Side chains at the interface of an antibody Fv and a Roseobacteraceae lipoyl-binding domain

The target here is a lipoyl-binding domain-containing protein from Roseobacteraceae, and the binder is an antibody Fv, made of a VH and a VL. All the structures below, and every gain, loss or neutral result, are computed estimates and not measurements. Residues are numbered straight along each chain as shown. Binder residues carry a VH or VL label; residues without one belong to the target.

Target sequence: MQTKRSQKAGGFTAMKEHVYITGTGERVRERGGLVEVGLSPEAQVALGDLLHFQSLKVGDRVKEGDRLFVVEGNLTAAEFYSPVDGYIDSVTGDPKISDWLVTLKPREM

Starting design, VH and VL: VH: QVQLQESGPGLVAPSQSLSITCTVSGFSLTSYIVNWVRQPPGKGLEWLGMITLSGKTLYNSALKSRLSISKDNSKSQVFLKMNSLHTDDTARYYCARTEHYGLDYWGQGTTVTVSS VL: DIVLTQSPASLSASVGETVTITCRASGNIGKYLAWYQQKQGKSPQLLVYYASNLADGVPSRFSGSGSGTQYSLKINSLQPDDFGSYYCQHFLYPWTFGGGTKLEIK

Co-folded model of the target and the binder:
Amino acid sequence: MQTKRSQKAGGFTAMKEHVYITGTGERVRERGGLVEVGLSPEAQVALGDLLHFQSLKVGDRVKEGDRLFVVEGNLTAAEFYSPVDGYIDSVTGDPKISDWLVTLKPREM
Amino acid sequence: QVQLQESGPGLVAPSQSLSITCTVSGFSLTSYIVNWVRQPPGKGLEWLGMITLSGKTLYNSALKSRLSISKDNSKSQVFLKMNSLHTDDTARYYCARTEHYGLDYWGQGTTVTVSS
Amino acid sequence: DIVLTQSPASLSASVGETVTITCRASGNIGKYLAWYQQKQGKSPQLLVYYASNLADGVPSRFSGSGSGTQYSLKINSLQPDDFGSYYCQHFLYPWTFGGGTKLEIK
């Protein structure tokens, strides 16, 4: 496979379920037709201990670049954005111990 | 349209308290963090503190004992209170929204003068 | 508390020149640094976030770089509208701004 797809800020490279980091600090994994979104290692360090997590709800529509969730840590707080167009498929029930916070079902434009 | 607007007293005597209201529109306070920043005349910017989505507050370490930040989500208002004012507290006071490690929208600011 | 030291405190330059402003942190802040422009009498405006990402509507002649403790804002081909003050800011609690850099027309 010779095609690479890293052409947008916040974009991704299509690979064998590999994890990539967006330009805005999201950690992204494409897996089984779904897109899982979590915090980059840099974002985890910046936020410190997670104190509060607020996301869109299951079934909500998103466009690439829309705000997905906000994380409040003991050091700072920040928002995180959708890498794709799609819908919220699931939201973690335990954000303090989950590596993946929100899962999206993508919708090709 | 995202907008923030500060409203404050203008002139305040030393030793009294300052109260400023930031009214926001175009976004929800349940979804965004709001910061307070001040700028004395001719000087640089100083971060005062923030209030998060859940209502948690974080403050500038040097000013923490005199600051209180609160909000009313239903009225789209954020409040700054500063006690025990000194003339050094004369500044333009701003509220600003956080987006992704930046303060992306700022109010126009309101000038507060602390003088006898 | 992390201190941000900006250099220079002021500089004069002509339209069309390229200038670089630096920001040094007293401790590692990774990429959690933003740059702001403030024109006289106006509110600050976000230029750069996450050390190198341009905010919406910011001309491509602006660029941010750096990580760790050393950061730069570069302005290529200065325009009249670029004159004013520039501030860096970090995002590790407690947040602090750099002291500012005043950019004046020569």
């Amino acid at each position: 496979m010779q095609t690479k797809r890293s052409q947008k800020a916040g974009g991704f490279t299509a690979m064998k379920e590999h994890v990539y980091i967006t330009g805005t600090g999201e950690r992204v994994r494409e897996r089984g037709g779904l897109v899982e979104v979590g915090l980059s290692p840099e974002a985890q360090v910046a936020l410190g201990d997670l104190l509060h997590f607020q996301s869109l709800k299951v079934g909500d529509r998103v466009k690439e670049g829309d705000r997905l969730f906000v994380v409040e840590g003991n050091l700072t707080a920040a928002e995180f954005y959708s890498p794709v167009d799609g819908y919220i498929d699931s939201v973690t029930g335990d954000p303090k111990i989950s590596d993946w916070l929100v899962t999206l079902k993508p919708r090709e434009m | 349209q995202v907008q923030l607007q500060e409203s404050g007293p203008g002139l305040v005597a030393p030793s009294q308290s300052l109260s400023i209201t930031c009214t926001v529109s175009g976004f929800s306070l349940t979804s965004y963090i709001v910061n307070w920043v001040r700028q004395p005349p001719g000087k640089g910017l100083e971060w005062l503190g923030m209030i998060t989505l859940s209502g948690k507050t974080l403050y500038n370490s040097a000013l923490k004992s005199r600051l209180s930040i609160s909000k009313d989500n239903s009225k789209s208002q954020v409040f700054l209170k500063m006690n025990s004012l000194h003339t050094d507290d004369t500044a333009r006071y701003y509220c600003a929204r956080t987006e992704h490690y930046g303060l992306d929208y700022w109010g126009q600011g309101t000038t507060v003068t602390v003088s006898s | 508390d992390i201190v941000l030291t900006q250099s220079p405190a002021s500089l004069s330059a002509s339209v069309g020149e390229t200038v670089t402003i630096t920001c040094r942190a007293s401790g590692n802040i990774g990429k959690y640094l933003a740059w702001y422009q403030q024109k006289q009498g106006k509110s600050p405006q976000l230029l750069v976030y996450y050390a190198s990402n341009l905010a919406d509507g910011v001309p491509s002649r602006f660029s941010g770089s750096g990580s760790g403790t050393q950061y730069s804002l570069k302005i290529n081909s200065l325009q009249p509208d670029d004159f004013g003050s520039y501030y860096c800011q970090h995002f590790l609690y407690p947040w602090t701004f750099g002291g500012g850099t005043k950019l004046e027309i020569k």

In the starting model, the VH lies along the target's strands. In CDR-H1, the backbones of VH Thr30 and Ser31 hydrogen-bond to Gln54 and Arg67, while VH Ile33 rests on Ala77. In CDR-H2, VH Thr52, Leu53 and Ser54 gather around Glu72, with Leu53 also covering Gln54 and Val70, and VH Lys56 lies against Leu51. In CDR-H3, VH His100 meets Tyr81, VH Tyr101 meets Ala78, and VH Glu99 sits near Glu79, which has the same charge. The VL covers the neighbouring helix and loops: VL Tyr32 and Leu92 touch Ala46, VL Tyr93 touches Leu75, and VL Trp95 hydrogen-bonds to Thr76.

The first design combined Y32R/S54E, both in VH. Tyr32 had only slight contact with Arg67 and Glu79. Ser54 touched His52 and hydrogen-bonded to Glu72 through both its backbone and its side chain. The pair is predicted to diminish binding, so the starting design remained the running best. The model did not settle on a reliable arrangement, which leaves no new contacts to read. A likely problem is charge, since Glu54 would put a second acid beside Glu72.

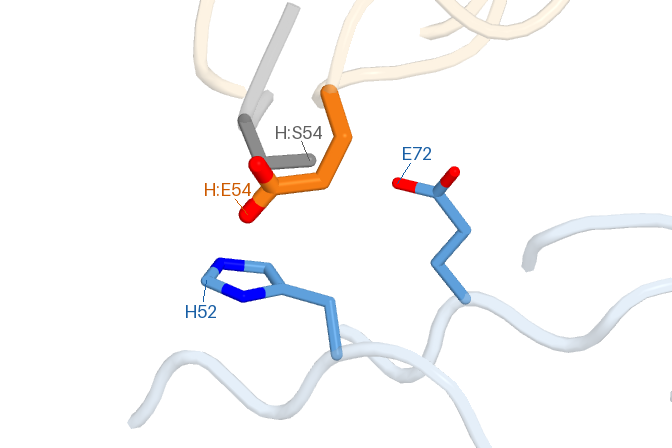
VH S54E near His52 and Glu72, with the old side chain in gray, the new one in orange and the target's residues in blue. Throughout, dashed lines are the polar contacts of just the one model drawn; the discussion ignores those that don't recur across predictions.

Next came T52F/H100R in VH. Thr52 hydrogen-bonded to Glu72 and lay against it, and His100 touched Tyr81. This design is predicted to bind better than the start and became the running best. Phe52 now covered Ala77 as well as Glu72. Arg100 kept its contact with Tyr81, and its backbone hydrogen-bonded to Glu79 and Tyr81. VH Leu53 also picked up contact with Glu72. The larger nonpolar surface over Ala77 may have helped, though the two substitutions were never separated.

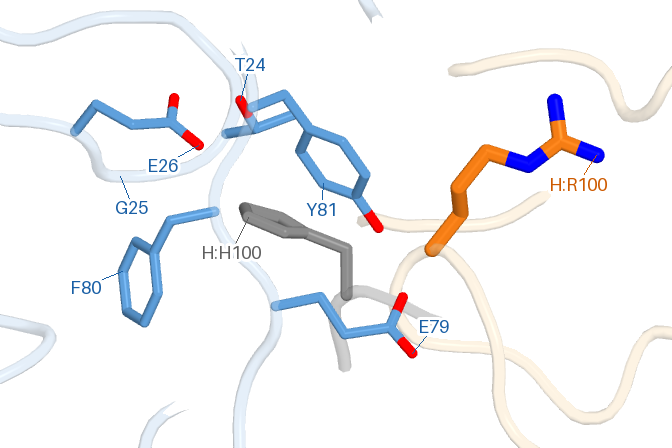
VH H100R with Thr24, Gly25, Glu26, Glu79, Phe80 and Tyr81 of the target.

On that background, I33T/F52H in VH were joined by G30R in VL. Ile33 lightly touched Glu72 and Ala77, Phe52 covered the same two residues, and VL Gly30 just reached Glu42. The combination is predicted to be severely damaging, and the running best was kept. Again the model gave no dependable placement. Both VH changes put more polar side chains near Ala77, which probably suits that nonpolar spot less well.

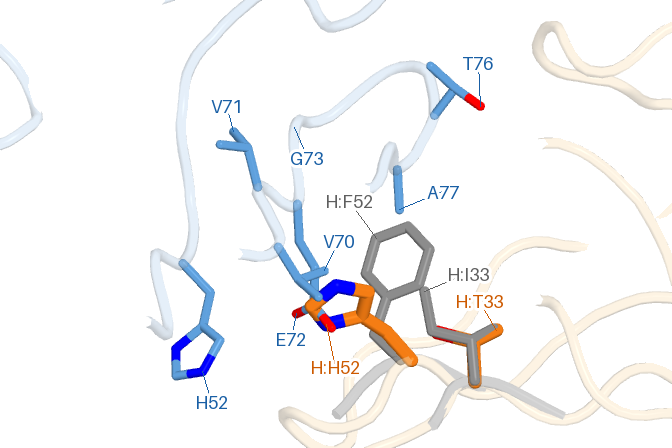
VH F52H and I33T laid onto the earlier design's pose, near His52, Val70, Val71, Glu72, Gly73, Thr76 and Ala77.

The following design paired VH K56R with VL P94R. Lys56 rested on Leu51, while Pro94 had no lasting contact with the target. The modelled interface deteriorated, and the running best stood. Arg56 still lay on Leu51, Arg94 touched nothing steadily, and the side chain of VL Tyr32 even gained a hydrogen bond to the backbone of Glu42. These contacts don't explain the loss.

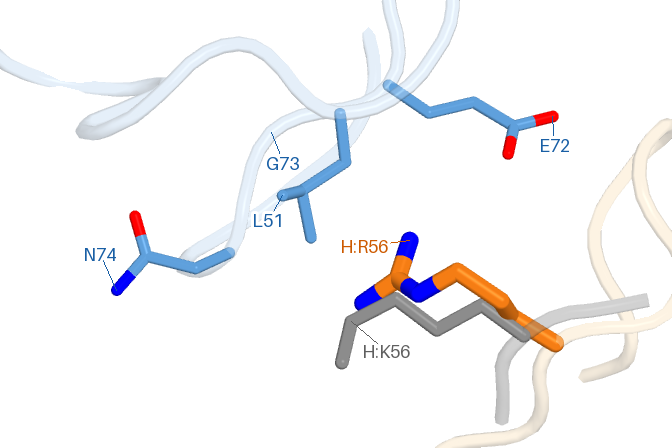
VH K56R beside Leu51, Glu72, Gly73 and Asn74.

Then Y32E/S54H in VH were tried with Y50R in VL. In the running best, VH Tyr32 lay against Arg67, Ser54 held its contacts with His52 and Glu72, and VL Tyr50 covered Gly23 and Thr24. Together they are predicted to bind worse, so nothing was carried forward. Glu32 did form a salt bridge with Arg67, but it also came close to Glu79. His54 kept Ser54's hydrogen bonds and added contact with Glu72, whereas VL Arg50 touched only Thr24. Backbone hydrogen bonds from VH Arg100 to Tyr81, VL Phe91 to Thr76 and VL Tyr93 to Leu75 disappeared. Repulsion from Glu79 may have offset the new salt bridge.

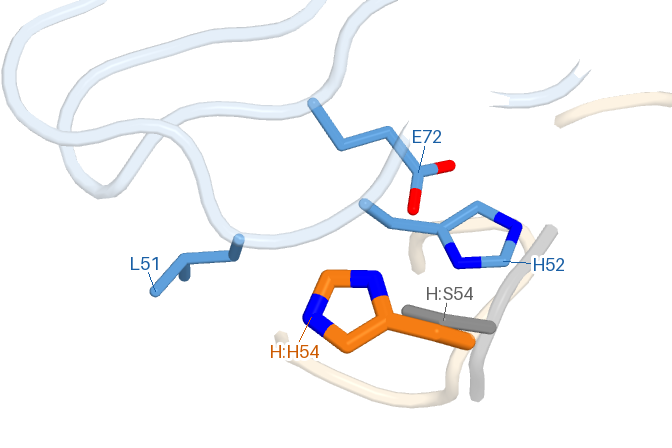
VH S54H next to Leu51, His52 and Glu72.

I33A/F52S in VH came with N53Q in VL. Ile33 and Phe52 sat at Glu72 and Ala77 as before, and VL Asn53 lightly touched Thr24. Binding is predicted to be greatly diminished, and the running best did not change. No trustworthy pose emerged. Ala33 and Ser52 are both much smaller than what they replaced, so a likely cause is lost nonpolar cover over Ala77.

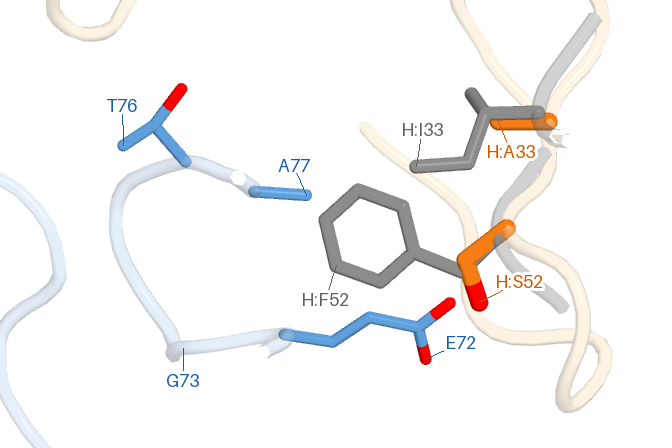
VH F52S and I33A laid onto the earlier design's pose, near Glu72, Gly73, Thr76 and Ala77.

T30E/S31G in VH were then combined with Y50N in VL. The VH pair supplied the backbone hydrogen bonds to Gln54 and Arg67, and VL Tyr50 lay over Gly23 and Thr24. This too is predicted to be far worse, and the running best survived. With the placement uncertain, the contacts can't assign blame among the three. One plausible contributor is Asn50, which is too small to cover as much of the loop as tyrosine.

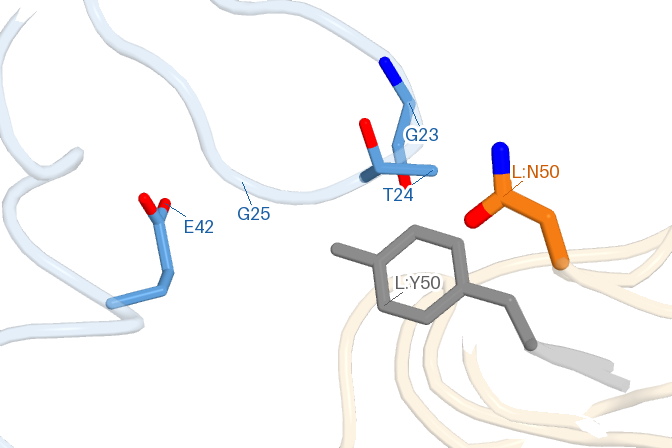
VL Y50N near Gly23, Thr24, Gly25 and Glu42.

The next design was F52L/L58Y in VH. Phe52 covered Glu72 and Ala77, and Leu58 brushed Asn74 and Leu75. It is predicted to be strongly damaging, and the running best was retained. There was no reliable pose here either. Leucine is still nonpolar but lacks the aromatic ring, which may matter at position 52, although the larger Tyr58 could equally be at fault.

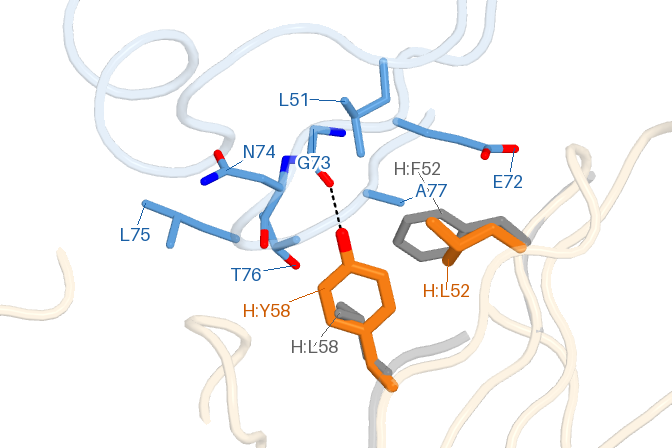
VH F52L and L58Y with Leu51, Glu72, Gly73, Asn74, Leu75, Thr76 and Ala77.

L53N in VH was paired with Y50D in VL. Leu53 touched Gln54, Val70 and Glu72, with a backbone hydrogen bond to Glu72, and VL Tyr50 held Gly23 and Thr24. The modelled interface deteriorated badly, leaving the running best in place, and the new contacts could not be resolved. Polar Asn53 is probably a poorer partner for Val70 than leucine, but VL Asp50 may share the blame.

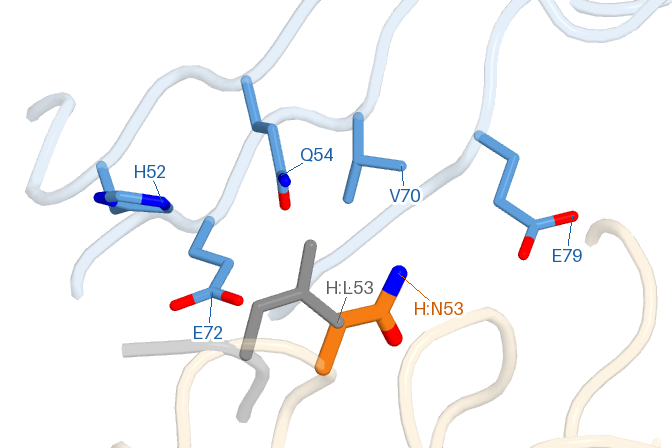
VH L53N around His52, Gln54, Val70, Glu72 and Glu79.

VH Y101N and VL Y93T followed. The side chain of Tyr101 hydrogen-bonded to the backbone of Thr24 and lay against Thr24 and Ala78. VL Tyr93 touched Leu75 and shared a backbone-to-backbone hydrogen bond with it. This design is predicted to boost binding by a large margin and became the new running best. Asn101 now hydrogen-bonded to Glu79 with its backbone, and its side chain bonded to Glu79's backbone. VL Thr93 still touched Leu75 but lost the hydrogen bond, VH Phe52 reached Thr76, and VH Glu99 moved out of contact with Glu79. The compact, polar asparagine probably suits the strand's backbone at Glu79, though the share owed to Thr93 is unknown.

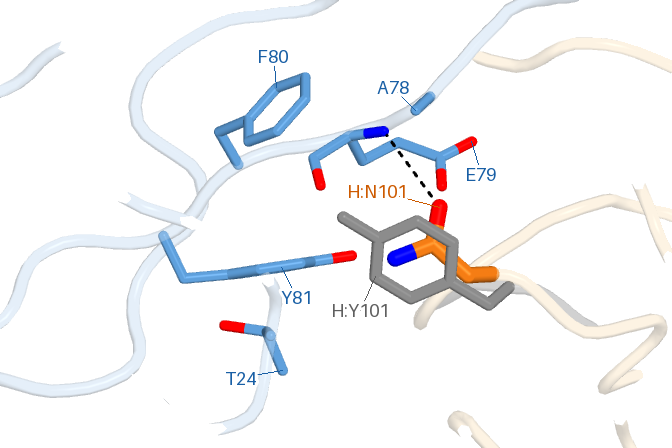
VH Y101N with Thr24, Ala78, Glu79, Phe80 and Tyr81.

From there, S31D/I33L in VH were tested with Y32W in VL. Ser31 gave its backbone hydrogen bond to Arg67, Ile33 lightly touched Val70, Glu72 and Ala77, and VL Tyr32 lay on Glu42. The set is predicted to be tolerated, with no real change, so the running best stayed. Asp31 kept the bond to Arg67, and Leu33's contacts remained slight. VL Trp32 spread over Glu42, Ala43, Ala46 and Ala78. Why that wider contact brought no gain isn't clear from the model.

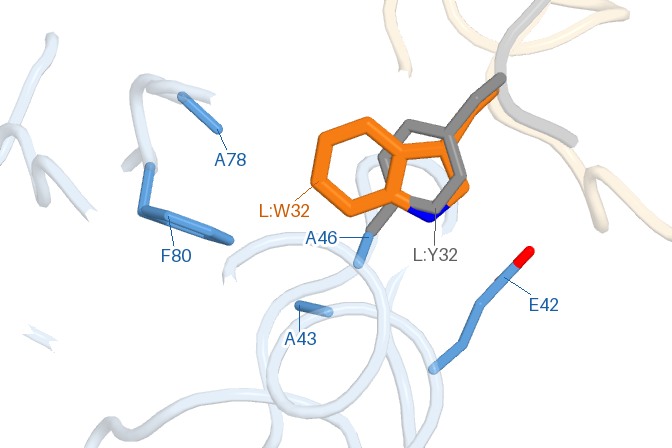
VL Y32W near Glu42, Ala43, Ala46, Ala78 and Phe80.

I33L/D104G in VH were next combined with F91E in VL. Ile33 made its usual light contacts, Asp104 had no steady one, and the backbone of VL Phe91 hydrogen-bonded to Thr76. The combination is predicted to be advantageous and replaced the running best. Leu33 now sat firmly on Ala77, while VH Gly104 and VL Glu91 had no steady contacts. VH Thr98 gained a hydrogen bond to Glu79, and the side chain of VH Arg100 reached Gly65 and bonded to its backbone. Better nonpolar contact at Ala77 may have contributed, but no single substitution can be credited.

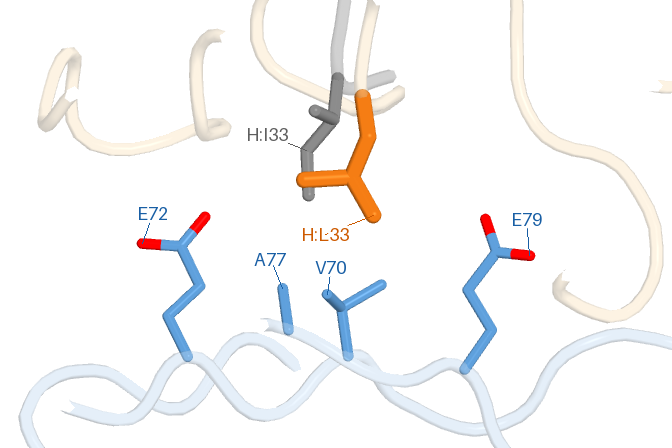
VH I33L beside Val70, Glu72, Ala77 and Glu79.

F52W/K56D in VH came after that. Phe52 covered Glu72, Thr76 and Ala77, and Lys56 touched Leu51 and Asn74. Binding is predicted to be much worse, and the running best held. Trp52 kept all of Phe52's contacts and added Gly73, but Asp56 had no steady contact and VH Arg100 lost its backbone hydrogen bond to Glu79. Losing lysine's contacts for a short acid is a plausible cause, though Trp52 can't be cleared.

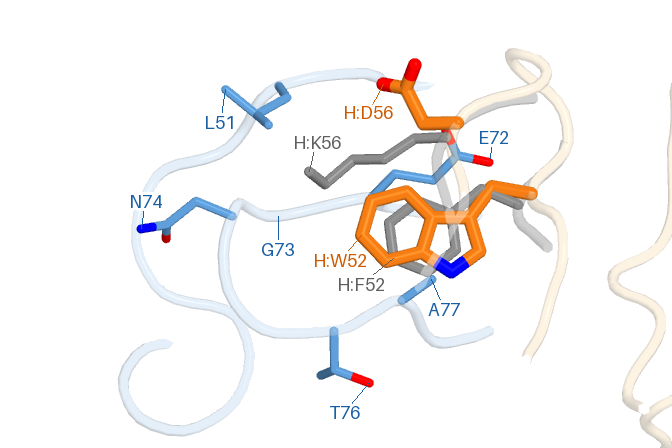
VH F52W and K56D with Leu51, Glu72, Gly73, Asn74, Thr76 and Ala77.

In VL, Y32L/Y50D were made together. The side chain of Tyr32 hydrogen-bonded to Ser40 and to the backbone of Gly25, and lay on Glu42. Tyr50 covered Gly23, Thr24 and Gly25. The pair is predicted to diminish binding, so it was not kept. Leu32 and Asp50 each touched only Thr24. In VH, Lys56 lost Asn74, Arg100 lost contact with Gly65, and Asn101's backbone hydrogen bond shifted from Glu79 to Tyr81. Leucine cannot replace the hydrogen bonds of tyrosine's side chain, which probably accounts for part of the drop.

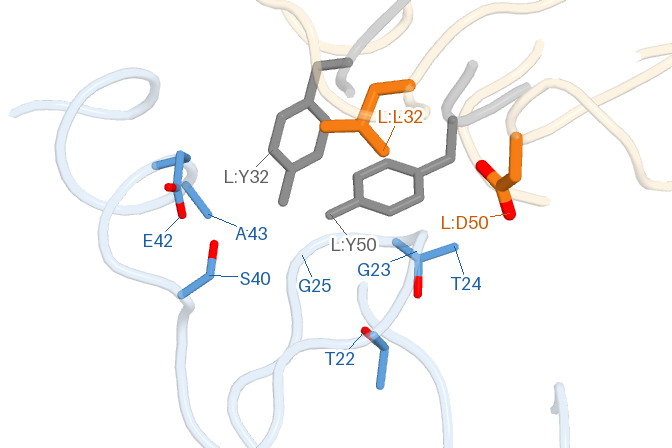
VL Y32L and Y50D near Thr22, Gly23, Thr24, Gly25, Ser40, Glu42 and Ala43.

S31D/R100H in VH came last. Ser31 had its backbone bond to Arg67. Arg100 touched Gly65 and Tyr81, bonded to Gly65's backbone through its side chain, and made backbone hydrogen bonds to Glu79 and Tyr81. The result is predicted to be neutral, and the running best was unchanged. Asp31 added a side-chain hydrogen bond to Gln54, while His100 kept everything except Gly65. VL Leu92 also lost contact with Ala78. Gains and losses may roughly cancel.

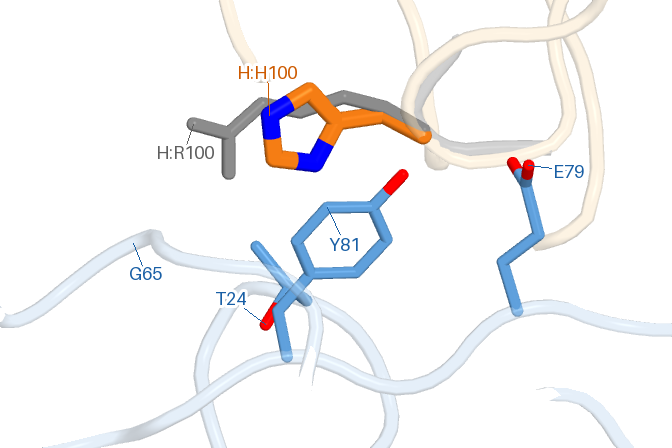
VH R100H near Thr24, Gly65, Glu79 and Tyr81.

The overall best is therefore the design that introduced I33L/D104G in VH and F91E in VL, on top of T52F/H100R/Y101N in VH and Y93T in VL. It is predicted to bind far better than the start.

Final design, VH and VL: VH: QVQLQESGPGLVAPSQSLSITCTVSGFSLTSYLVNWVRQPPGKGLEWLGMIFLSGKTLYNSALKSRLSISKDNSKSQVFLKMNSLHTDDTARYYCARTERNGLGYWGQGTTVTVSS VL: DIVLTQSPASLSASVGETVTITCRASGNIGKYLAWYQQKQGKSPQLLVYYASNLADGVPSRFSGSGSGTQYSLKINSLQPDDFGSYYCQHELTPWTFGGGTKLEIK

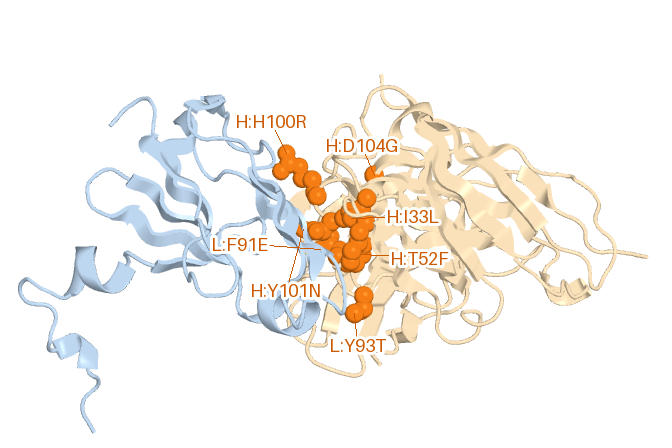
The whole final complex, with the target in pale blue, the binder in pale orange and the side chains that differ from the start as orange spheres.

What does this target want from a binder? The predictions favor nonpolar cover over Ala77, with Phe at VH 52 and Leu or Ile at VH 33. His, Ser, Leu and Trp at 52 all fell in much worse designs, always alongside other changes. Leu at VH 53 appears to suit Val70, and Ser at VH 54 suits Glu72; Glu or His at 54 came only in weaker designs. At VH 56, keep Lys, since neither Arg nor Asp was in a design that held up.

Along the strand at Glu79, Asn at VH 101 looks valuable, while VH 100 seems to accept Arg or His. VH 31 takes Ser or Asp, as its backbone makes the bond to Arg67. Tyr at VH 32 is the safer choice over Arg or Glu.

On the VL side, keep Tyr at 50, where Arg, Asn and Asp all came with losses, and an aromatic at 32, where Trp was tolerated and Leu was not favored. Above all, avoid new acids beside Glu72 or Glu79, and small or polar side chains over Ala77. Most of these substitutions were tested in company, so each lesson is a lean and not a proof.